# A minibinder for seal myoglobin, side chain by side chain

The target was myoglobin from the gray seal, Halichoerus grypus: MGLSDGEWHLVLNVWGKVETDLAGHGQEVLIRLFKSHPETLEKFDKFKHLKSEDDMRRSEDLRKHGNTVLTALGGILKKKGHHEAELKPLAQSHATKHKIPIKYLEFISEAIIHVLHSKHPAEFGADAQAAMKKALELFRNDIAAKYKELGFHG

The starting binder was an 87-residue helical miniprotein: NEEEEIEREILIGLFETFIYPLYFLAGEFDEEDEEEFEELIEEAEELVERARGNEELLRQAERLLDLSRMFMEMIEENREEEEAANQ

A model of the two together, with the target as the first chain:
């Protein structure tokens, strides 16, 4: 069961605010991710020396990586769940190699929701928040379902 | 049709440009993944050429190419930091 047209409108409306500053939003999303899940920060030799939020906010590399992640996600969201043409290559490429992306998809989804709530409370009210959670869950569940089809449980 | 196929391939590329950084965060990004991502960059370059007859698709293909190159730059810089730390 996908999102209604009204729900997609709410998602894309708040995403329009993200697009006014993709690098800044991406930076805040990664900062939230690293604060909530410090083990993720330590996997980046380039970033693991960043000790405070102020150090993270001064990192141009962190802004660049946040920009990349959110720009790509935005392109996916604009397809409004019409991912069908992508399922076969997704299943073959990712499910056979990687077992962890689901957990990290959850982590970054939580970070995105937090940042949107903090930065855009007027556009990200309860109904927009529910719609965005639903859109991100739709994406994650498509991948998780494909893992199950290929025999992965995790 | 060709435009639908280009649009589909761009979306696949955007997904991979989204998911590979998460693999990297998870410690699941190995040398084979890097080689596969280098192929994605080559595919994005081809998409730019295929999209030249459609301004909207061209913008999307160029955006994908830029994003892909930005991620590869990050990987190379992270490797340089790893090598420096091991010396």
């Amino acid at each position: 069961m996908g999102l209604s047209d009204g729900e997609w409108h709410l998602v894309l409306n708040v995403w329009g605010k993200v697009e006014t500053d993709l690098a800044g939003h991406g930076q805040e999303v990664l900062i939230r991710l690293f604060k909530s899940h410090p083990e993720t920060l330590e996997k980046f030799d380039k970033f693991k020396h960043l000790k405070s939020e102020d150090d993270m906010r001064r990192s141009e590399d962190l802004r660049k990586h946040g920009n990349t992640v959110l720009t790509a996600l935005g392109g996916i969201l604009k397809k409004k769940g019409h991912h069908e043409a992508e399922l076969k290559p997704l299943a073959q490429s990712h499910a056979t190699k990687h077992k962890i992306p689901i957990k990290y998809l959850e982590f970054i989804s939580e970070a995105i929701i937090h940042v949107l709530h903090s930065k855009h409370p007027a556009e990200f009210g309860a109904d927009a928040q529910a719609a965005m959670k639903k859109a991100l869950e739709l994406f994650r569940n498509d991948i998780a379902a494909k893992y199950k089809e290929l025999g992965f449980h995790g | 049709n060709e435009e639908e196929e280009i649009e589909r391939e761009i979306l696949i590329g955007l997904f991979e440009t989204f998911i590979y950084p998460l693999y990297f965060l998870a410690g699941e990004f190995d040398e084979e993944d890097e080689e596969e991502f280098e192929e994605l960059i080559e595919e994005a370059e081809e998409l730019v050429e295929r999209a030249r007859g459609n301004e909207e698709l061209l913008r999307q293909a160029e955006r994908l190419l830029d994003l892909s190159r930005m991620f590869m730059e990050m990987i190379e810089e992270n490797r340089e930091e790893e090598e420096a730390a091991n010396q």

The site was the cleft where myoglobin normally holds its heme. The binder's first helix lay along it, placing hydrophobic side chains against target residues such as F44, V69, L90 and F139. Its second helix offered acidic residues to the target's K97, and its third rested against the target's K64, H65, T68 and T71.

All structures and outcomes here were computed by structure prediction, and none was measured. Each mutant was compared with its parent, the best design up to that point.

## Helix 1, from the cleft to its edges

The P21→A mutant, set against the starting design, was predicted to be a much stronger binder. In the middle of the binding stretch of helix 1, proline had rested on the target's V69. Alanine instead made a backbone hydrogen bond to the target's H65, and the binder's L11 and F15 picked up the target's L87 and A91, respectively. Proline lacks the amide hydrogen that a regular helix needs, so removing it plausibly let the helix settle better into the cleft. This mutant became the parent.

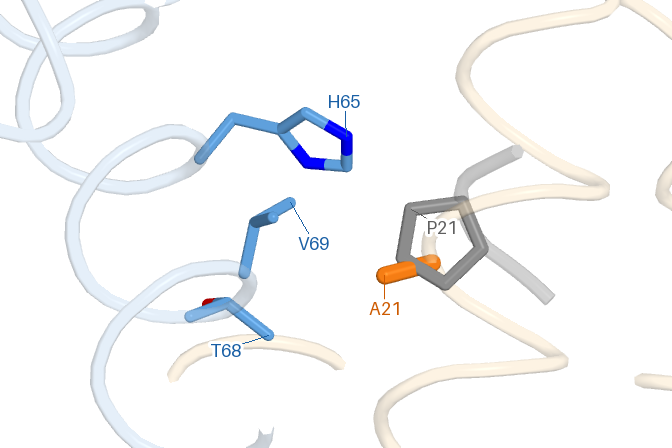
P21→A, with the old side chain in gray, the new one in orange, and target residues H65, T68 and V69 in blue. Each close-up shows one of several predicted models, with close polar atoms joined by dashes; a bond that most other predictions lack is treated as absent in the text.

The predicted effect of R8→K on binding was positive. Near the start of helix 1, arginine had touched the target's E86. Lysine kept that contact, formed a salt bridge with it and also reached the target's H83. Both side chains are positively charged, so the gain may have come from the shorter lysine placing its charge better. The replacement was carried forward alongside A21.

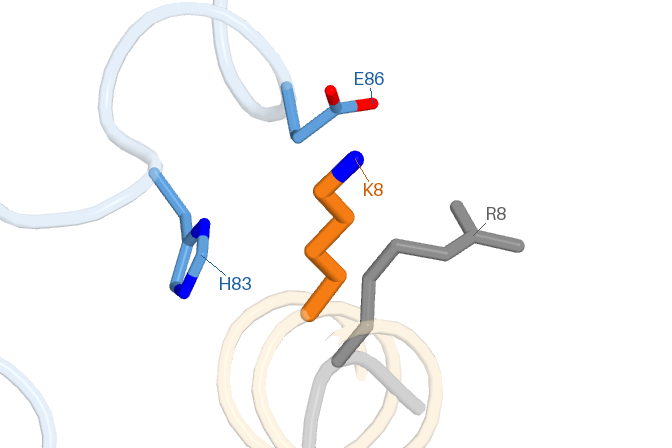
R8→K beside target residues H83 and E86.

The short version for L25→K: much worse predicted binding. Leucine, near the far end of helix 1, had nestled among the target's L30, F34, F44 and H65. Lysine left that cluster and lay against the target's K43. Giving up a largely hydrophobic pocket while bringing like charges together would account for the drop, and L25 stayed.

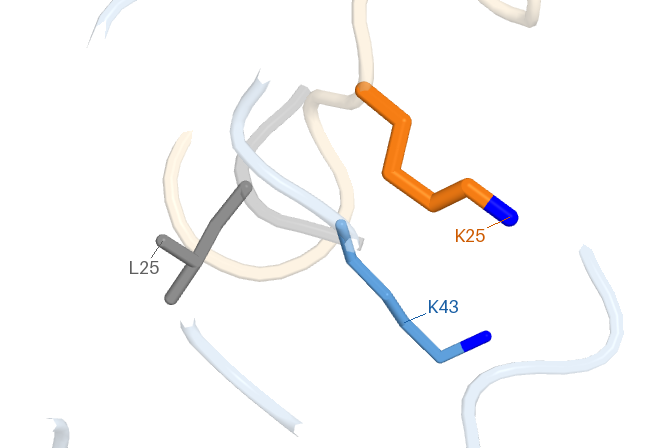
L25→K near the target's K43, with the old binder laid onto the new pose.

With E7→D, modelled engagement of the target was sharply reduced relative to the parent. Glutamate, early in helix 1, had hydrogen-bonded to the target's H83. The mutant could not be placed reliably on the target, leaving no new contacts to interpret. Aspartate is shorter and less comfortable in a helix, but either explanation is conjecture. The parent kept E7.

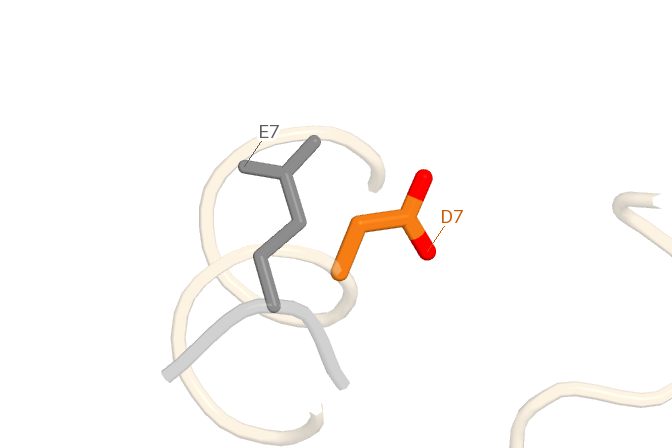
E7→D, with the old binder laid onto the new pose and no target residue close enough to draw.

## Aromatic side chains along the cleft

As for F24→W, the design was predicted to bind about as well as before. Phenylalanine had leaned from helix 1 onto the target's F44 and H65, and tryptophan kept both while extending to K46. There was apparently room for a larger ring but little reward for it, so F24 remained.

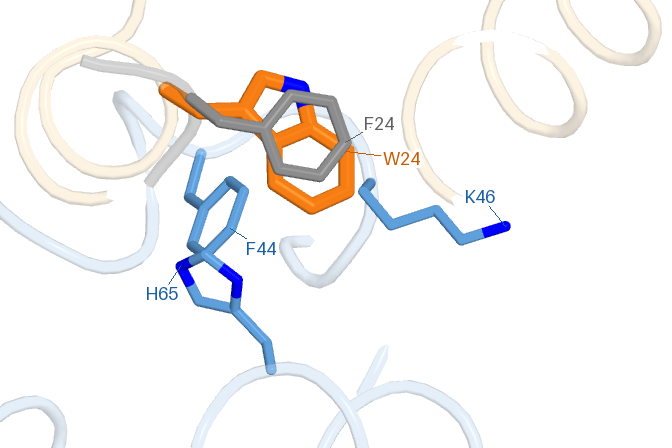
F24→W with target residues F44, K46 and H65.

The F18→M mutant came out as a roughly equivalent binder in the prediction. The ring had sat among the target's V69, A72, L73 and F139. Methionine held on to A72 and L73 and exchanged the others for I76. A flexible hydrophobic chain seemed an adequate substitute in this oily part of the cleft, although it was not adopted.

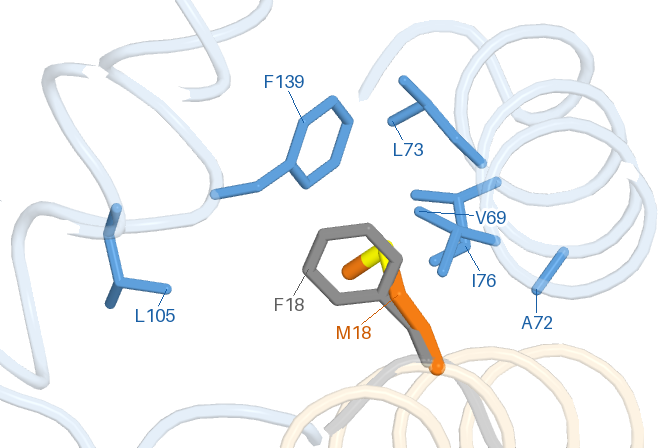
F18→M among target residues V69, A72, L73, I76, L105 and F139.

## Glutamates on the rim

The computed effect of E77→Y on binding was neutral. On helix 3, glutamate had been close to another negative charge, the target's D61. Tyrosine removed that pairing but only grazed the target's K46. Perhaps the repulsion had cost little at a rim where water can screen charges. The parent was unchanged.

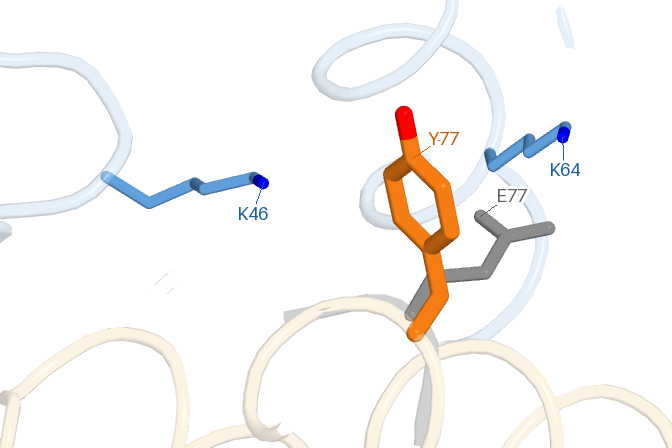
E77→Y with target residues K46 and K64.

For E7→Q, the prediction in brief was likely no change in binding. Back on helix 1, glutamine hydrogen-bonded to the target's H83, just as glutamate had. Taken with the aspartate result, this suggested that length or helix preference mattered more here than negative charge. E7 was retained.

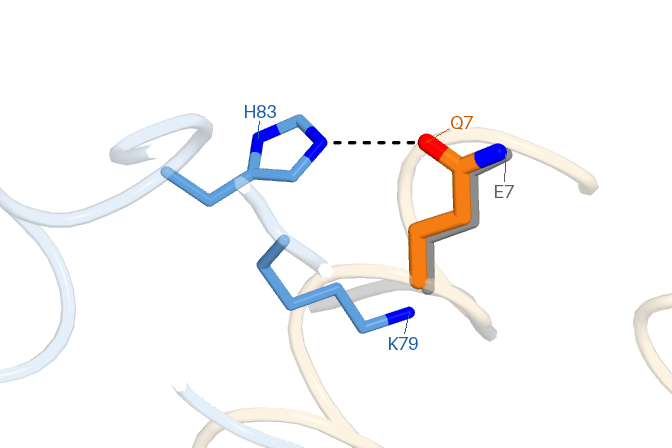
E7→Q beside target residues K79 and H83.

## Helix 1 around the target's H83

With F15→L, predicted engagement was comparable to the parent's. Phenylalanine had lain against the target's L87, L90, A91 and F139. Leucine lost A91, kept the rest and added I76, H83 and E86. This pocket appeared to accept an aliphatic side chain as readily as an aromatic one, and with nothing gained, F15 stayed.

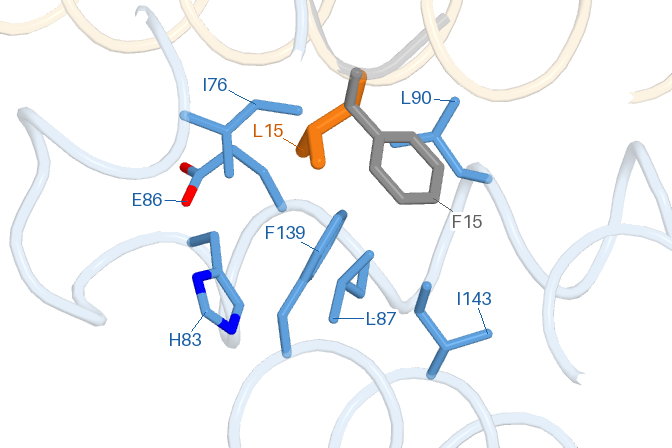
F15→L among target residues I76, H83, E86, L87, L90, F139 and I143.

As for E4→Y, the binder ended up with about the same expected affinity. Close to the binder's N-terminus, the old and new side chains both touched the target's H83. The salt bridge between the binder's K8 and the target's E86 disappeared without an evident penalty, a caution against crediting that bond alone for the earlier gain. Tyrosine was not kept.

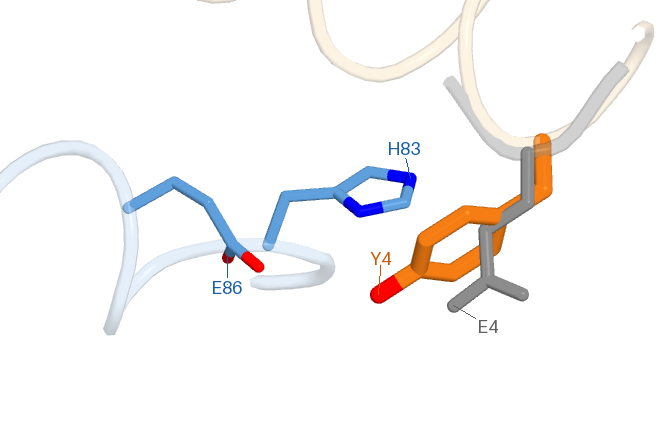
E4→Y with target residues H83 and E86.

## The wall around the target's L90 and H94

Set against the parent, the Y23→M mutant was a weaker predicted binder. Tyrosine had hydrogen-bonded to the target's H94 and fitted against H94, K97, K99 and I100. Methionine touched only the target's H98. It has neither a hydroxyl nor a broad ring, and losing either could explain the result. Y23 stayed in place.

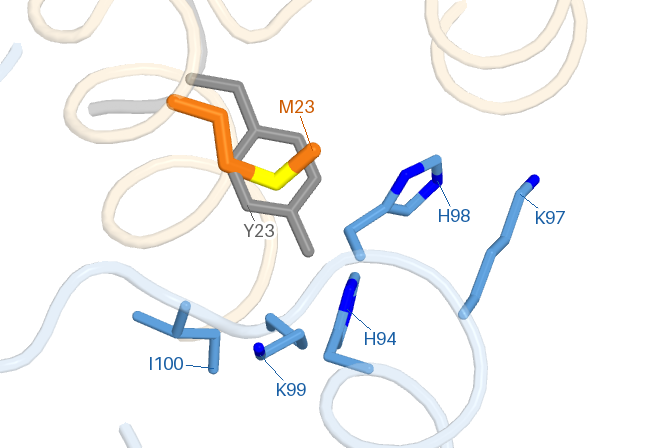
Y23→M with target residues H94, K97, H98, K99 and I100.

The modelled effect of I19→F on binding was negative. Isoleucine had rested on the target's H94, whereas phenylalanine reached L90, I100 and I143. Farther along the helix, the binder's E4, E7 and K8 all lost the target's H83. The bulkier ring may have found its new hydrophobic neighbors at the price of shifting the helix. It was set aside.

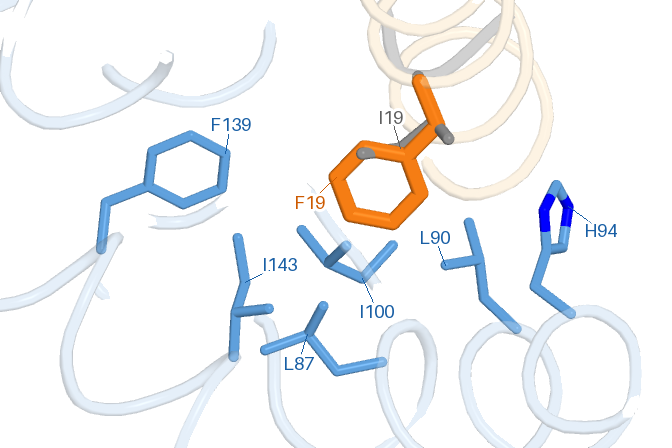
I19→F among target residues L87, L90, H94, I100, F139 and I143.

In short, E16→V was predicted to bind far worse. Glutamate had lain against the target's L90 and H94 and hydrogen-bonded to the histidine. Valine retained only L90. The missing polar contact is a plausible cause, possibly compounded by the poor fit of a β-branched residue in a helix. The parent kept E16.

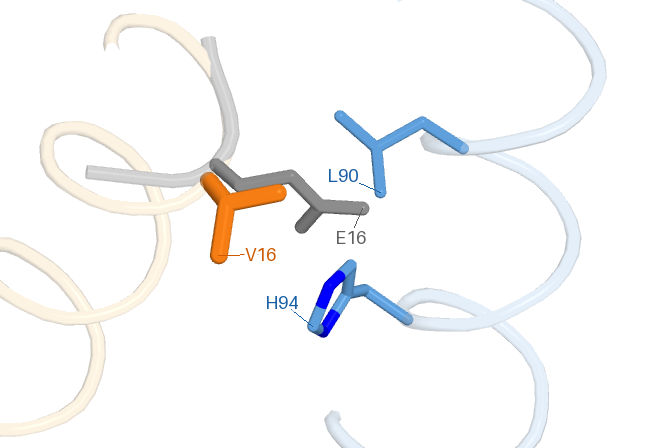
E16→V beside target residues L90 and H94.

## Helix 1 beside the target's I76

With F15→K, computed engagement was probably reduced relative to the parent. Lysine kept the ring's contacts with the target's L87 and F139 and added I76, but lost L90 and A91. It also found a salt bridge to the target's D142 and hydrogen bonds to the backbone of H83 and A85. Given that leucine had been tolerated, these bonds may not have repaid the cost of moving a charge out of water into a hydrophobic pocket. F15 remained.

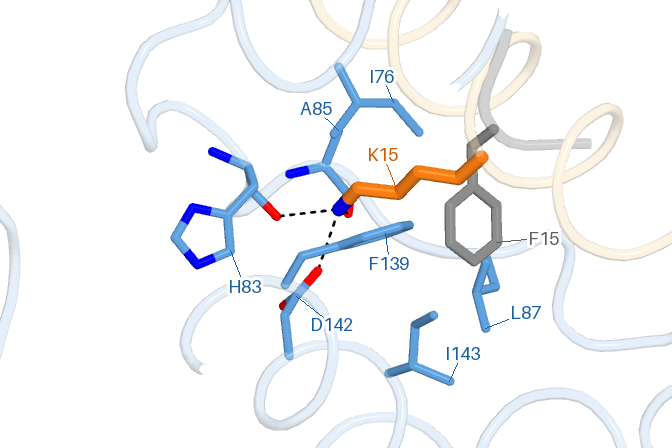
F15→K among target residues I76, H83, A85, L87, F139, D142 and I143.

As for L14→Y, the design ended up binding better in the prediction. Leucine had touched the target's G75 and I76, while tyrosine lay over A72 and G75. Nearby, the binder's F15 and F18 gained the target's I76, and the binder's T17 met the target's A72. Alanine and glycine leave a shallow patch on a helix, which may suit a flat ring. This replacement was kept.

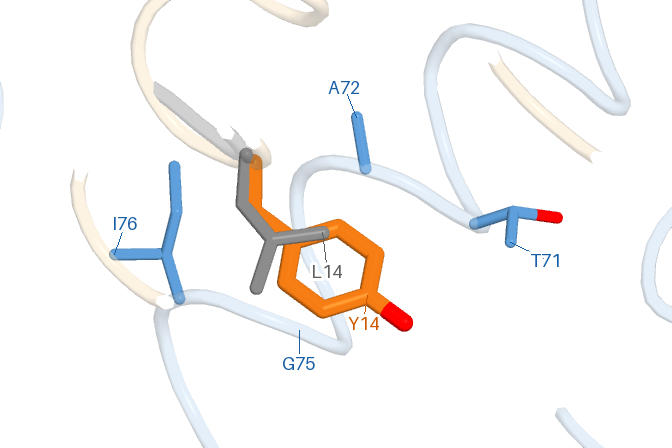
L14→Y with target residues T71, A72, G75 and I76.

## The interface as a whole

The best design overall was R8→K + L14→Y + P21→A, predicted to bind far better than the start, in a confidently modelled complex.

Its sequence was: NEEEEIEKEILIGYFETFIYALYFLAGEFDEEDEEEFEELIEEAEELVERARGNEELLRQAERLLDLSRMFMEMIEENREEEEAANQ

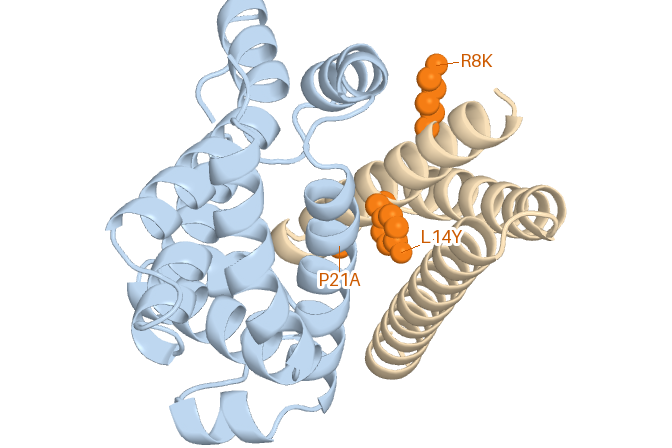
The final complex, with the target in pale blue, the binder in pale orange and the side chains that differ from the start as orange spheres.

The predictions favored a binder whose first helix filled the cleft with hydrophobic side chains at positions 15, 18 and 25. Leucine served about as well as phenylalanine at 15, as did methionine at 18 and tryptophan at 24. Alanine was much preferred to proline at 21, and tyrosine was preferred to leucine at 14, over the target's A72 and G75.

Around the target's H94, the predictions favored keeping the binder's hydrogen-bonding E16 and Y23, with isoleucine between them at 19. Near the target's H83 and E86, they favored lysine at binder position 8 and glutamate or glutamine at 7, although the best design did without E7's hydrogen bond. Tyrosine at the peripheral positions 4 and 77 made little difference.

The replacements to avoid, by these predictions, were lysine in the hydrophobic pockets at 25 and probably 15, aspartate at 7, valine at 16, phenylalanine at 19 and methionine at 23.